Side-chain replacements in a nanobody designed against a putative dehydratase

The target is a bacterial putative pterin-4-alpha-carbinolamine dehydratase, with the sequence: MSLADHKCIPCRGGVPPLPADRTQNLLQELGRGWALNAQGHLERLYTFKDFAQSLAFANKVGAVAEAEGHHPDLYVAWGKCTVEIWTHKINGLTESDFYLAAKADREFEPFRAGA

The starting nanobody, numbered sequentially along its chain, is: EVQLVESGGGLVQPGGSLTLSCAASGSTSSINAMAWYRQAPGKKRELVAGINWNGSIWYMDSVKGRFTISRDNAKNSVYLQMNSLRAEDTAVYYCAATRYDSGAYMIFYWGQGTLVTVSS

Predicted complex (target, then binder):
Amino acid sequence: MSLADHKCIPCRGGVPPLPADRTQNLLQELGRGWALNAQGHLERLYTFKDFAQSLAFANKVGAVAEAEGHHPDLYVAWGKCTVEIWTHKINGLTESDFYLAAKADREFEPFRAGA
Amino acid sequence: EVQLVESGGGLVQPGGSLTLSCAASGSTSSINAMAWYRQAPGKKRELVAGINWNGSIWYMDSVKGRFTISRDNAKNSVYLQMNSLRAEDTAVYYCAATRYDSGAYMIFYWGQGTLVTVSS
């Protein structure tokens, strides 16, 4: 079962963040492009040929987030969309953050064939 | 390339204060985020505080309320104000910066570190 096939689960708080070794294993499973940023959050920069495509991608990710009840921060600019994911209630990472990241990657696939 | 130089480390008594500074040089307009990490003897390097390109700030739980990260845009510098220092804060503190390369991969740059010792 790939990461994108798992359902995001709401965090109730009071739960510890993922251990570092589990985080690294999940990050390896996501693959290239994703990293832990300087705030310890999952982050990926997606690139596109114009603003319309970057905005269309952001809307696709937004729809997934609404359906899953787990939401990223999205930064959209001409030819770019940055997706940042973490679990606010615990100020850290949970497995659902990685599930949402994989779902964002799935939404990106149609845009990779662009031109 | 980005080059980072830390300063401000030293010996301080428990309950004391220090300000760490990190000056960035080189291709500083490409910097995405900056952060402070620390590494105590025999421990893994850990994220202490970070500041994003949009000004968003993160702190590890054990330093919240004691440490403050800030940025000086004119000097391409970030600071870590450390108050109410404890023995467990003893570590080498490293400045880090990130940027994206042409393939959209995140790249980390590291300073050489500055030693903070909290001892009575």
């Amino acid at each position: 079962m790939s990461l994108a096939d798992h359902k995001c689960i709401p965090c109730r708080g009071g739960v510890p963040p993922l251990p570092a070794d589990r985080t690294q294993n999940l990050l390896q499973e996501l693959g290239r492009g994703w990293a832990l940023n300087a705030q310890g959050h999952l982050e990926r920069l997606y690139t596109f040929k114009d603003f319309a495509q970057s905005l269309a991608f952001a809307n696709k990710v937004g729809a997934v987030a609404e359906a899953e009840g787990h939401h990223p921060d999205l930064y959209v600019a001409w030819g770019k969309c940055t997706v940042e994911i973490w679990t606010h209630k615990i100020n850290g990472l949970t497995e659902s953050d990685f599930y949402l990241a994989a779902k964002a990657d799935r939404e990106f696939e149609p845009f990779r064939a662009g031109a | 390339e980005v080059q980072l130089v830390e300063s401000g480390g030293g010996l301080v008594q428990p309950g004391g204060s220090l300000t760490l500074s990190c000056a960035a040089s080189g291709s500083t307009s490409s910097i995405n985020a900056m952060a402070w990490y620390r590494q105590a003897p025999g421990k893994k390097r850990e994220l202490v505080a970070g500041i994003n390109w949009n000004g968003s700030i993160w702190y590890m739980d054990s330093v919240k309320g004691r440490f403050t990260i800030s940025r000086d845009n004119a000097k391409n510098s970030v600071y870590l104000q450390m108050n109410s220092l404890r023995a467990e804060d003893t570590a080498v503190y490293y400045c880090a910066a990130t940027r994206y390369d042409s393939g959209a991969y995140m790249i980390f740059y590291w300073g050489q570190g500055t030693l903070v010792t909290v001892s009575s």

All structures and binding outcomes described here are computational predictions, and none has been measured.

The first mutant carries S56R in CDR2 of the binder, where Ser56 makes a backbone hydrogen bond to target Gln39. The replacement is predicted to boost binding greatly, and the mutant becomes the incumbent, the best design so far and the basis for further changes. Arg56 keeps the backbone bond, packs against target Gln39, hydrogen-bonds to target Gln39 and Tyr75, and forms salt bridges with target Asp73 and Glu84. Its long, positively charged side chain probably suits an acidic patch that serine cannot reach.

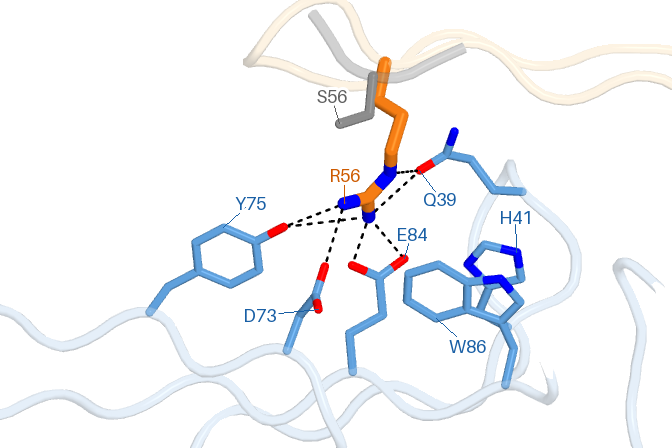
S56R, with the old side chain in gray, the new one in orange and target residues, including Gln39, Asp73, Tyr75 and Glu84, in blue. Each close-up shows one of several predicted models, with close polar atoms joined by dashes; a bond that most other predictions lack is treated as absent in the text.

R56T exchanges this arginine, with its hydrogen bonds and salt bridges, for a short, branched, polar residue. The modelled interface deteriorates sharply, and Arg56 is retained. The mutant has no reliable pose on the target, plausibly because threonine lacks both the length and the charge to engage the acidic patch.

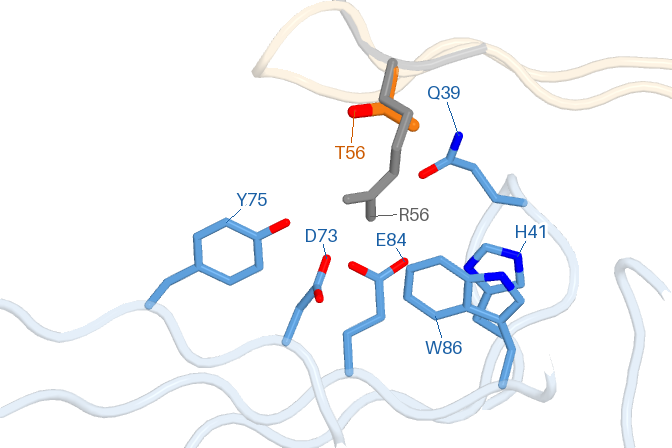
R56T superimposed on the incumbent's pose, beside target Gln39, Asp73, Tyr75 and Glu84.

In CDR3, A104M lengthens a binder alanine that rests against target Leu45. The predicted effect is strongly negative, so the incumbent stands. Met104 only grazes that leucine, and binder Arg56 loses a hydrogen bond to target Gln39. Although methionine is also hydrophobic, it may be too long to settle where the methyl group of alanine fits.

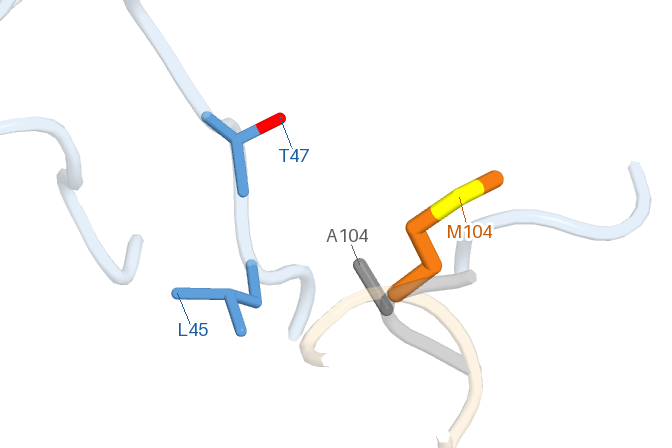
A104M, shown with target Leu45 and Thr47.

Met106, in the same binder loop, packs against target Ala35, Asn37 and Glu43, and M106N puts a shorter, polar side chain in its place. This is predicted to diminish binding severely, and methionine stays. No dependable complex emerges for the mutant. Asparagine probably cannot cover the surface that flexible methionine spans, and its amide is costly to bury without hydrogen-bonding partners.

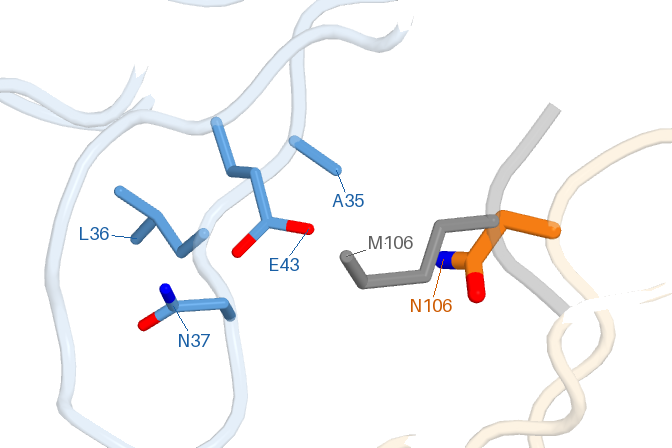
M106N laid onto the incumbent's pose, with target Ala35, Leu36, Asn37 and Glu43.

Y100F removes the hydroxyl from binder Tyr100, a CDR3 residue that hydrogen-bonds to target Glu43 and lies against target Leu45. The modelled interface deteriorates greatly, leaving the incumbent in place. The mutant cannot be positioned on the target with confidence. Because phenylalanine preserves the ring, the result suggests that the bond from hydroxyl to carboxylate is an important anchor.

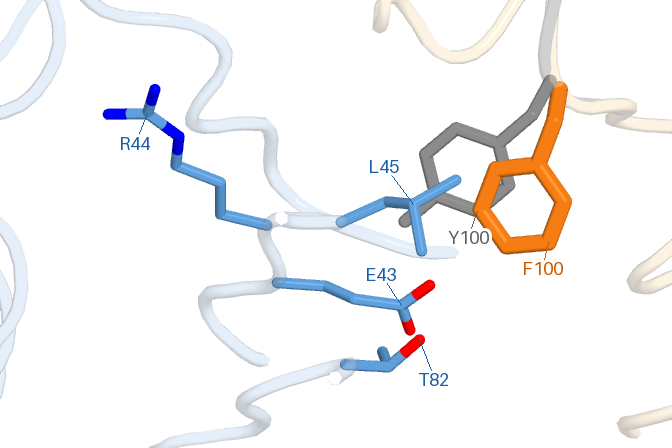
Y100F overlaid on the incumbent's pose, near target Glu43 and Leu45.

The binder's own Ala35, in CDR1, packs against Ala38 in a target loop. A35T adds a hydroxyl and a methyl group at this contact. Its predicted effect is heavily negative, and the replacement is dropped. With no trustworthy pose to inspect, the cause is uncertain, but two closely apposed alanines may leave little room for a branched side chain.

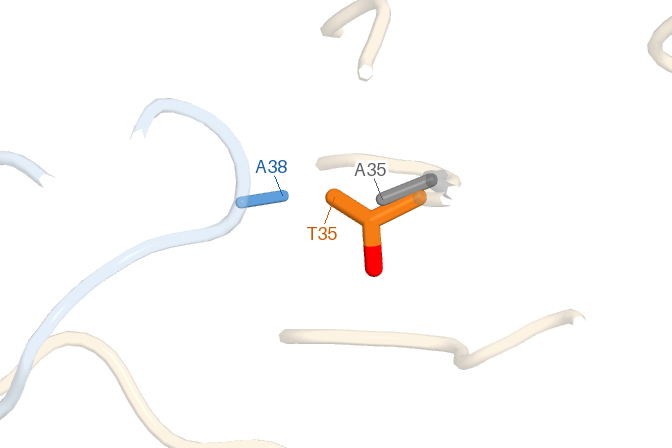
The binder replacement A35T placed on the incumbent's pose, next to target Ala38.

N54R alters binder Asn54 in CDR2, which hydrogen-bonds to target Tyr75 in the starting design but only brushes it in the incumbent. The modelled interface improves, and the new incumbent carries both Arg54 and Arg56. Arg54 is likewise in only marginal contact with that tyrosine. Elsewhere, binder Trp58 gains packing against target Asn91 and binder Tyr105 gains a hydrogen bond to target Arg32, while Arg56 loses its bond to target Tyr75. The contacts of Arg54 itself do not explain the gain, though extra positive charge near an acidic surface may help.

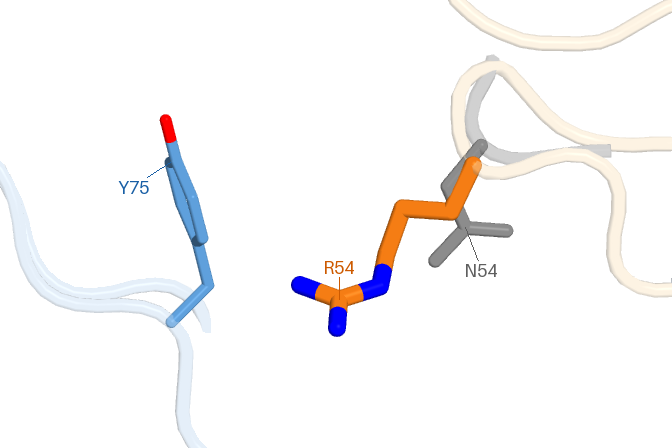
N54R, shown beside target Tyr75.

A104L places a branched hydrophobic side chain where binder Ala104 meets target Leu45. The replacement is predicted to diminish binding markedly and is not carried forward. No convincing bound arrangement is found. Leucines often pack well together, so the likely difficulty is a shortage of space at this part of CDR3.

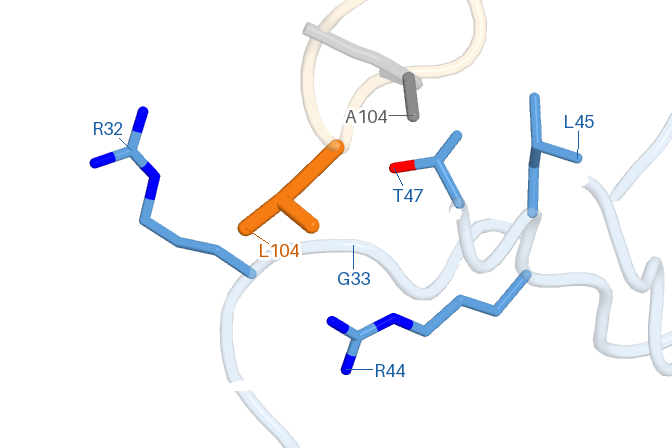
A104L superimposed on the incumbent's pose, with target Arg32, Gly33, Leu45 and Thr47.

Y100F is now made in the Arg54 background, where binder Tyr100 still bonds to target Glu43 and packs against target Leu45. The predicted effect is again strongly negative, and tyrosine is kept. Once more the mutant lacks a reliable pose, which suggests that the added arginine cannot compensate for the missing hydroxyl.

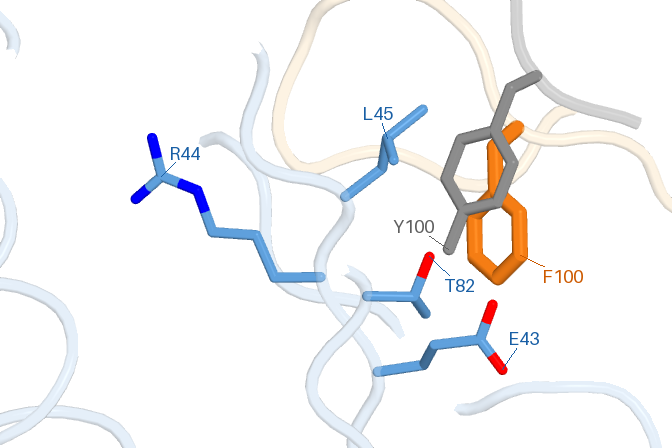
Y100F laid onto the pose of the Arg54 incumbent, near target Glu43 and Leu45.

A104M is also repeated in this background, replacing the alanine that sits against target Leu45. The modelled interface deteriorates, though less steeply than before, and the incumbent is unchanged. This time Met104 packs against target Leu45 and Thr47, but the neighboring binder Tyr105 loses its hydrogen bond to target Arg32. Accommodating the longer side chain may disturb the rest of the loop.

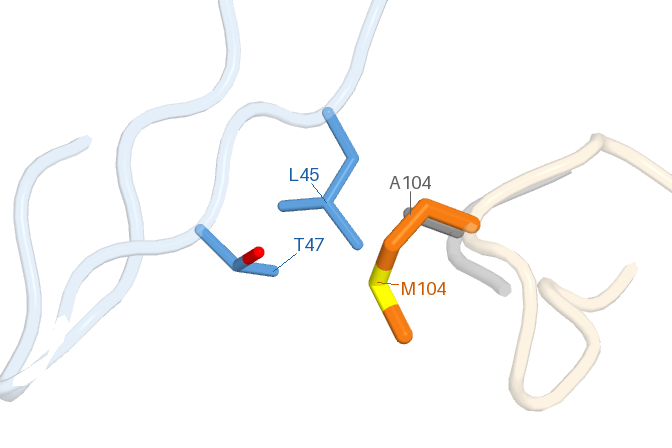
A104M in the Arg54 background, with target Leu45 and Thr47.

R54W substitutes a large aromatic group for binder Arg54, which scarcely touches target Tyr75. It is predicted to diminish binding substantially, so Arg54 remains. Trp54 packs against target Tyr75 and Thr82, but binder Asn52 loses its hydrogen bond and packing with target Gln39, and binder Trp58 loses a bond to that glutamine's backbone. The rigid indole seems to make its own contacts at the expense of its neighbors.

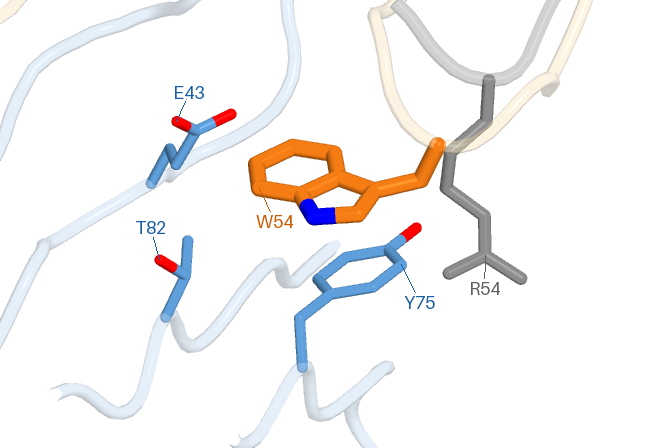
R54W, shown with target Glu43, Tyr75 and Thr82.

With Y100H, a smaller polar ring takes the place of the binder tyrosine that engages target Glu43 and Leu45. The modelled interface deteriorates severely, and the mutant is set aside. Its placement on the target is uncertain. Histidine can donate a hydrogen bond, but it probably cannot reproduce the reach and geometry of the tyrosine hydroxyl.

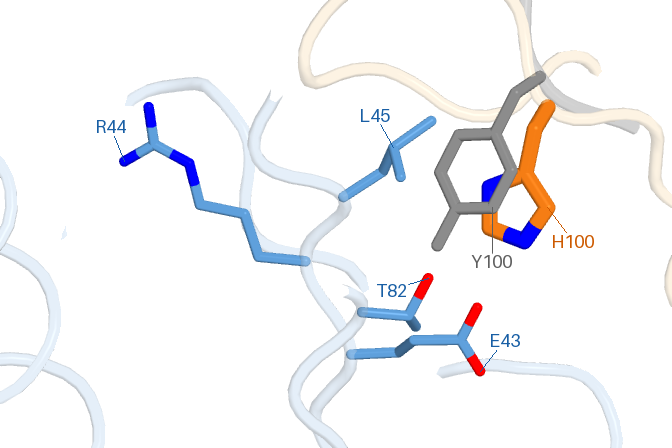
Y100H overlaid on the incumbent's pose, beside target Glu43 and Leu45.

Y105Q changes binder Tyr105 in CDR3, which hydrogen-bonds to target Arg32 and packs against both that residue and target Gly33. The predicted effect is positive, and Gln105 joins the two arginines in a new incumbent. The glutamine hydrogen-bonds to the backbone of target Gly33, and other contacts rearrange. Binder Tyr37 gains a bond to the backbone of target Ala38, binder Trp58 packs against the same alanine, and binder Phe108 meets target Asn37. Meanwhile, binder Ala35 and Leu47 lose their packing with target Ala38, and binder Asn52 loses its bond to target Gln39. A slimmer side chain able to bond to the loop backbone may let the nanobody sit more favorably overall.

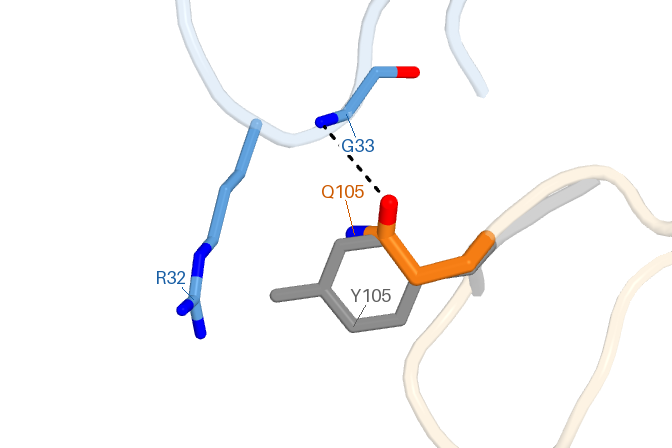
Y105Q, shown with target Arg32 and Gly33.

A104W introduces the bulkiest side chain where binder Ala104 continues to contact target Leu45. This replacement is predicted to diminish binding greatly, and alanine is retained. Trp104 packs against target Leu45, Thr47 and Lys80, and binder Gln105 gains contact with target Arg32. These added contacts do not account for the loss, but together with the methionine and leucine mutants, the result points to a cost for bulk here.

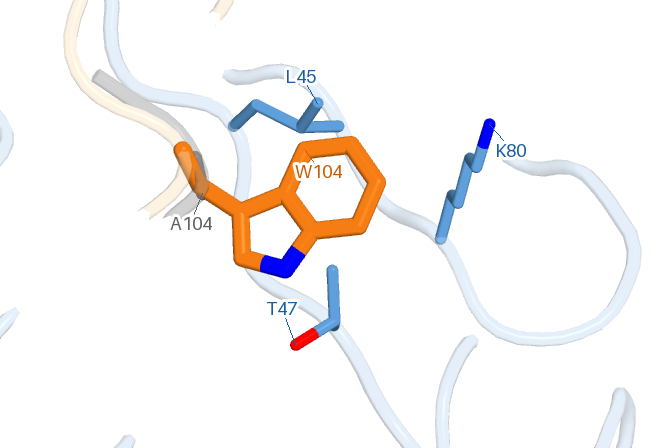
A104W, shown with target Leu45, Thr47 and Lys80.

Y100A trims binder Tyr100 to a methyl group, removing the side chain that bonds to target Glu43 and covers target Leu45. The predicted effect is large and negative, so the incumbent holds. No credible pose is obtained, presumably because alanine can supply neither the hydrogen bond nor the broad packing surface.

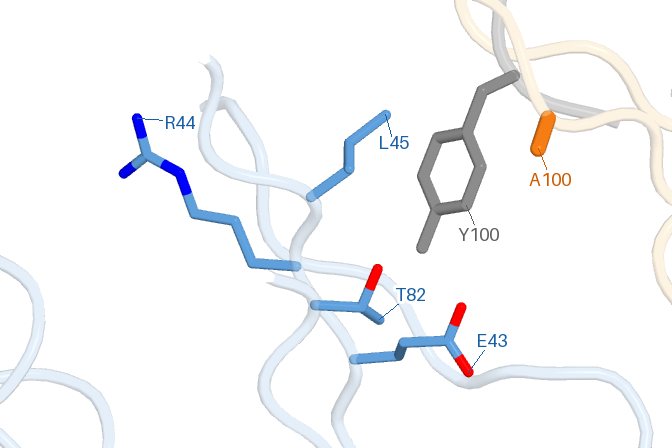
Y100A placed on the incumbent's pose, near target Glu43 and Leu45.

R54D reverses the charge of binder Arg54, still in only glancing contact with target Tyr75. The modelled interface deteriorates, and arginine is kept. Asp54 touches the tyrosine just as lightly, so direct contacts offer no explanation. Longer-range repulsion from the target's acidic residues is possible and would agree with the earlier preference for arginine over asparagine.

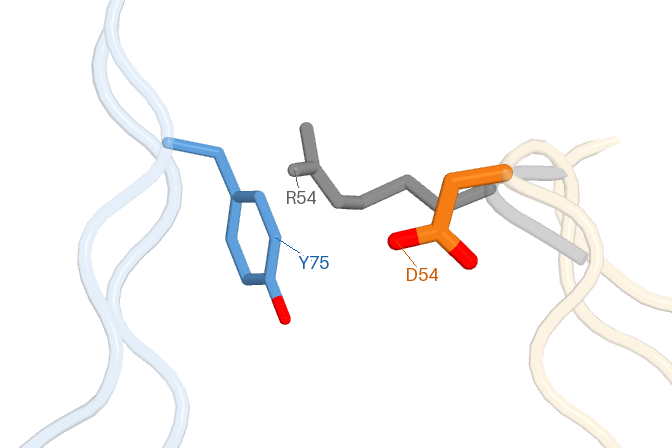
R54D, shown next to target Tyr75.

In the incumbent, binder Arg56 hydrogen-bonds to target Gln39 and forms salt bridges with target Asp73 and Glu84. R56Q replaces it with a fairly long, neutral amide. The change is predicted to diminish binding and is not adopted. Gln56 merely skims target Gln39 and Tyr75, and the salt bridges are gone. Binder Leu47, Asn52 and Trp58 recover contacts seen in the starting design, while those that binder Tyr37, Trp58 and Phe108 gained with Y105Q disappear. As with serine and threonine, polarity without charge appears to be insufficient.

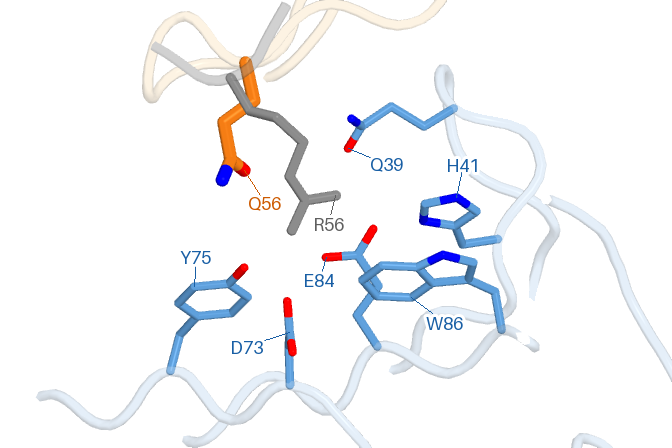
R56Q, shown with target Gln39, Asp73, Tyr75 and Glu84.

Y100R brings a positive charge to the site where binder Tyr100 bonds to target Glu43 and rests on target Leu45. The modelled interface deteriorates sharply, and the incumbent stays. Arg100 forms a salt bridge with the glutamate and still packs against the leucine, but the pose shifts. Binder Arg56 loses its hydrogen bond to target Gln39, binder Trp58 its packing with target Ala38, and binder Gln105 its bond to the backbone of target Gly33. The new charge pair apparently requires a geometry that suits the rest of the interface poorly.

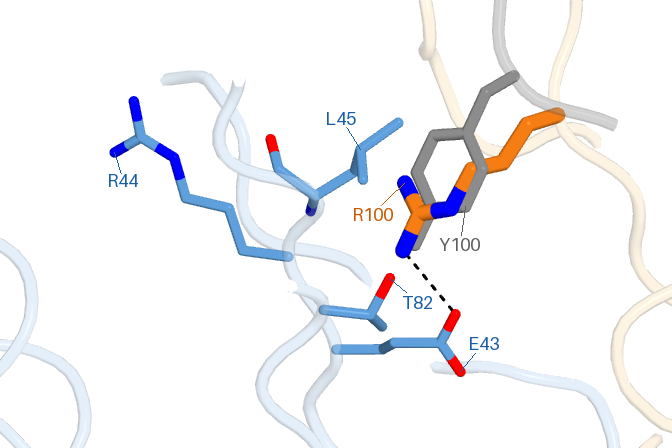
Y100R, shown with target Glu43, Arg44, Leu45 and Thr82.

The best design of the series combines N54R, S56R and Y105Q, and its confidently modelled interface is greatly improved over that of the starting nanobody. Its sequence is: EVQLVESGGGLVQPGGSLTLSCAASGSTSSINAMAWYRQAPGKKRELVAGINWRGRIWYMDSVKGRFTISRDNAKNSVYLQMNSLRAEDTAVYYCAATRYDSGAQMIFYWGQGTLVTVSS

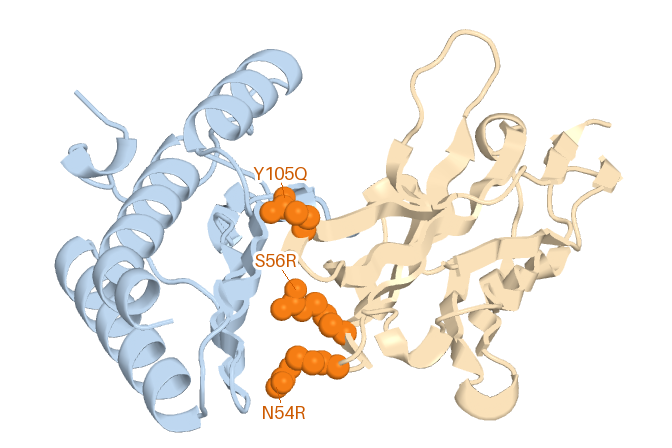
The whole final complex, with the target in pale blue, the binder in pale orange and the side chains changed by N54R, S56R and Y105Q as orange spheres.

The predictions favor a binder anchored to this target's strands by both CDR2 and CDR3. In CDR2, position 56 calls for arginine, whose length and charge pair it with target Asp73 and Glu84. In CDR3, position 100 calls for tyrosine, which bonds to target Glu43 while packing against target Leu45; phenylalanine, histidine, alanine and arginine all fare much worse. Binder position 104 is best kept as small as alanine, and position 106 favors methionine over the shorter, polar asparagine.

Around these anchors, the predictions prefer arginine at binder position 54, glutamine at 105 to meet the backbone of target Gly33, and alanine over threonine at binder position 35. Binder Tyr37, Leu47, Trp58 and Phe108 hold the target segment from Asn37 to Gln39, and binder Trp53 lies against target Tyr75, although no replacement tests these residues. The changes to avoid are removing the charge at binder position 56, losing the tyrosine at 100, adding bulk at 104, and placing aspartate or tryptophan at 54. Extra packing or a new salt bridge appears to help only when it is compatible with the rest of the modelled interface.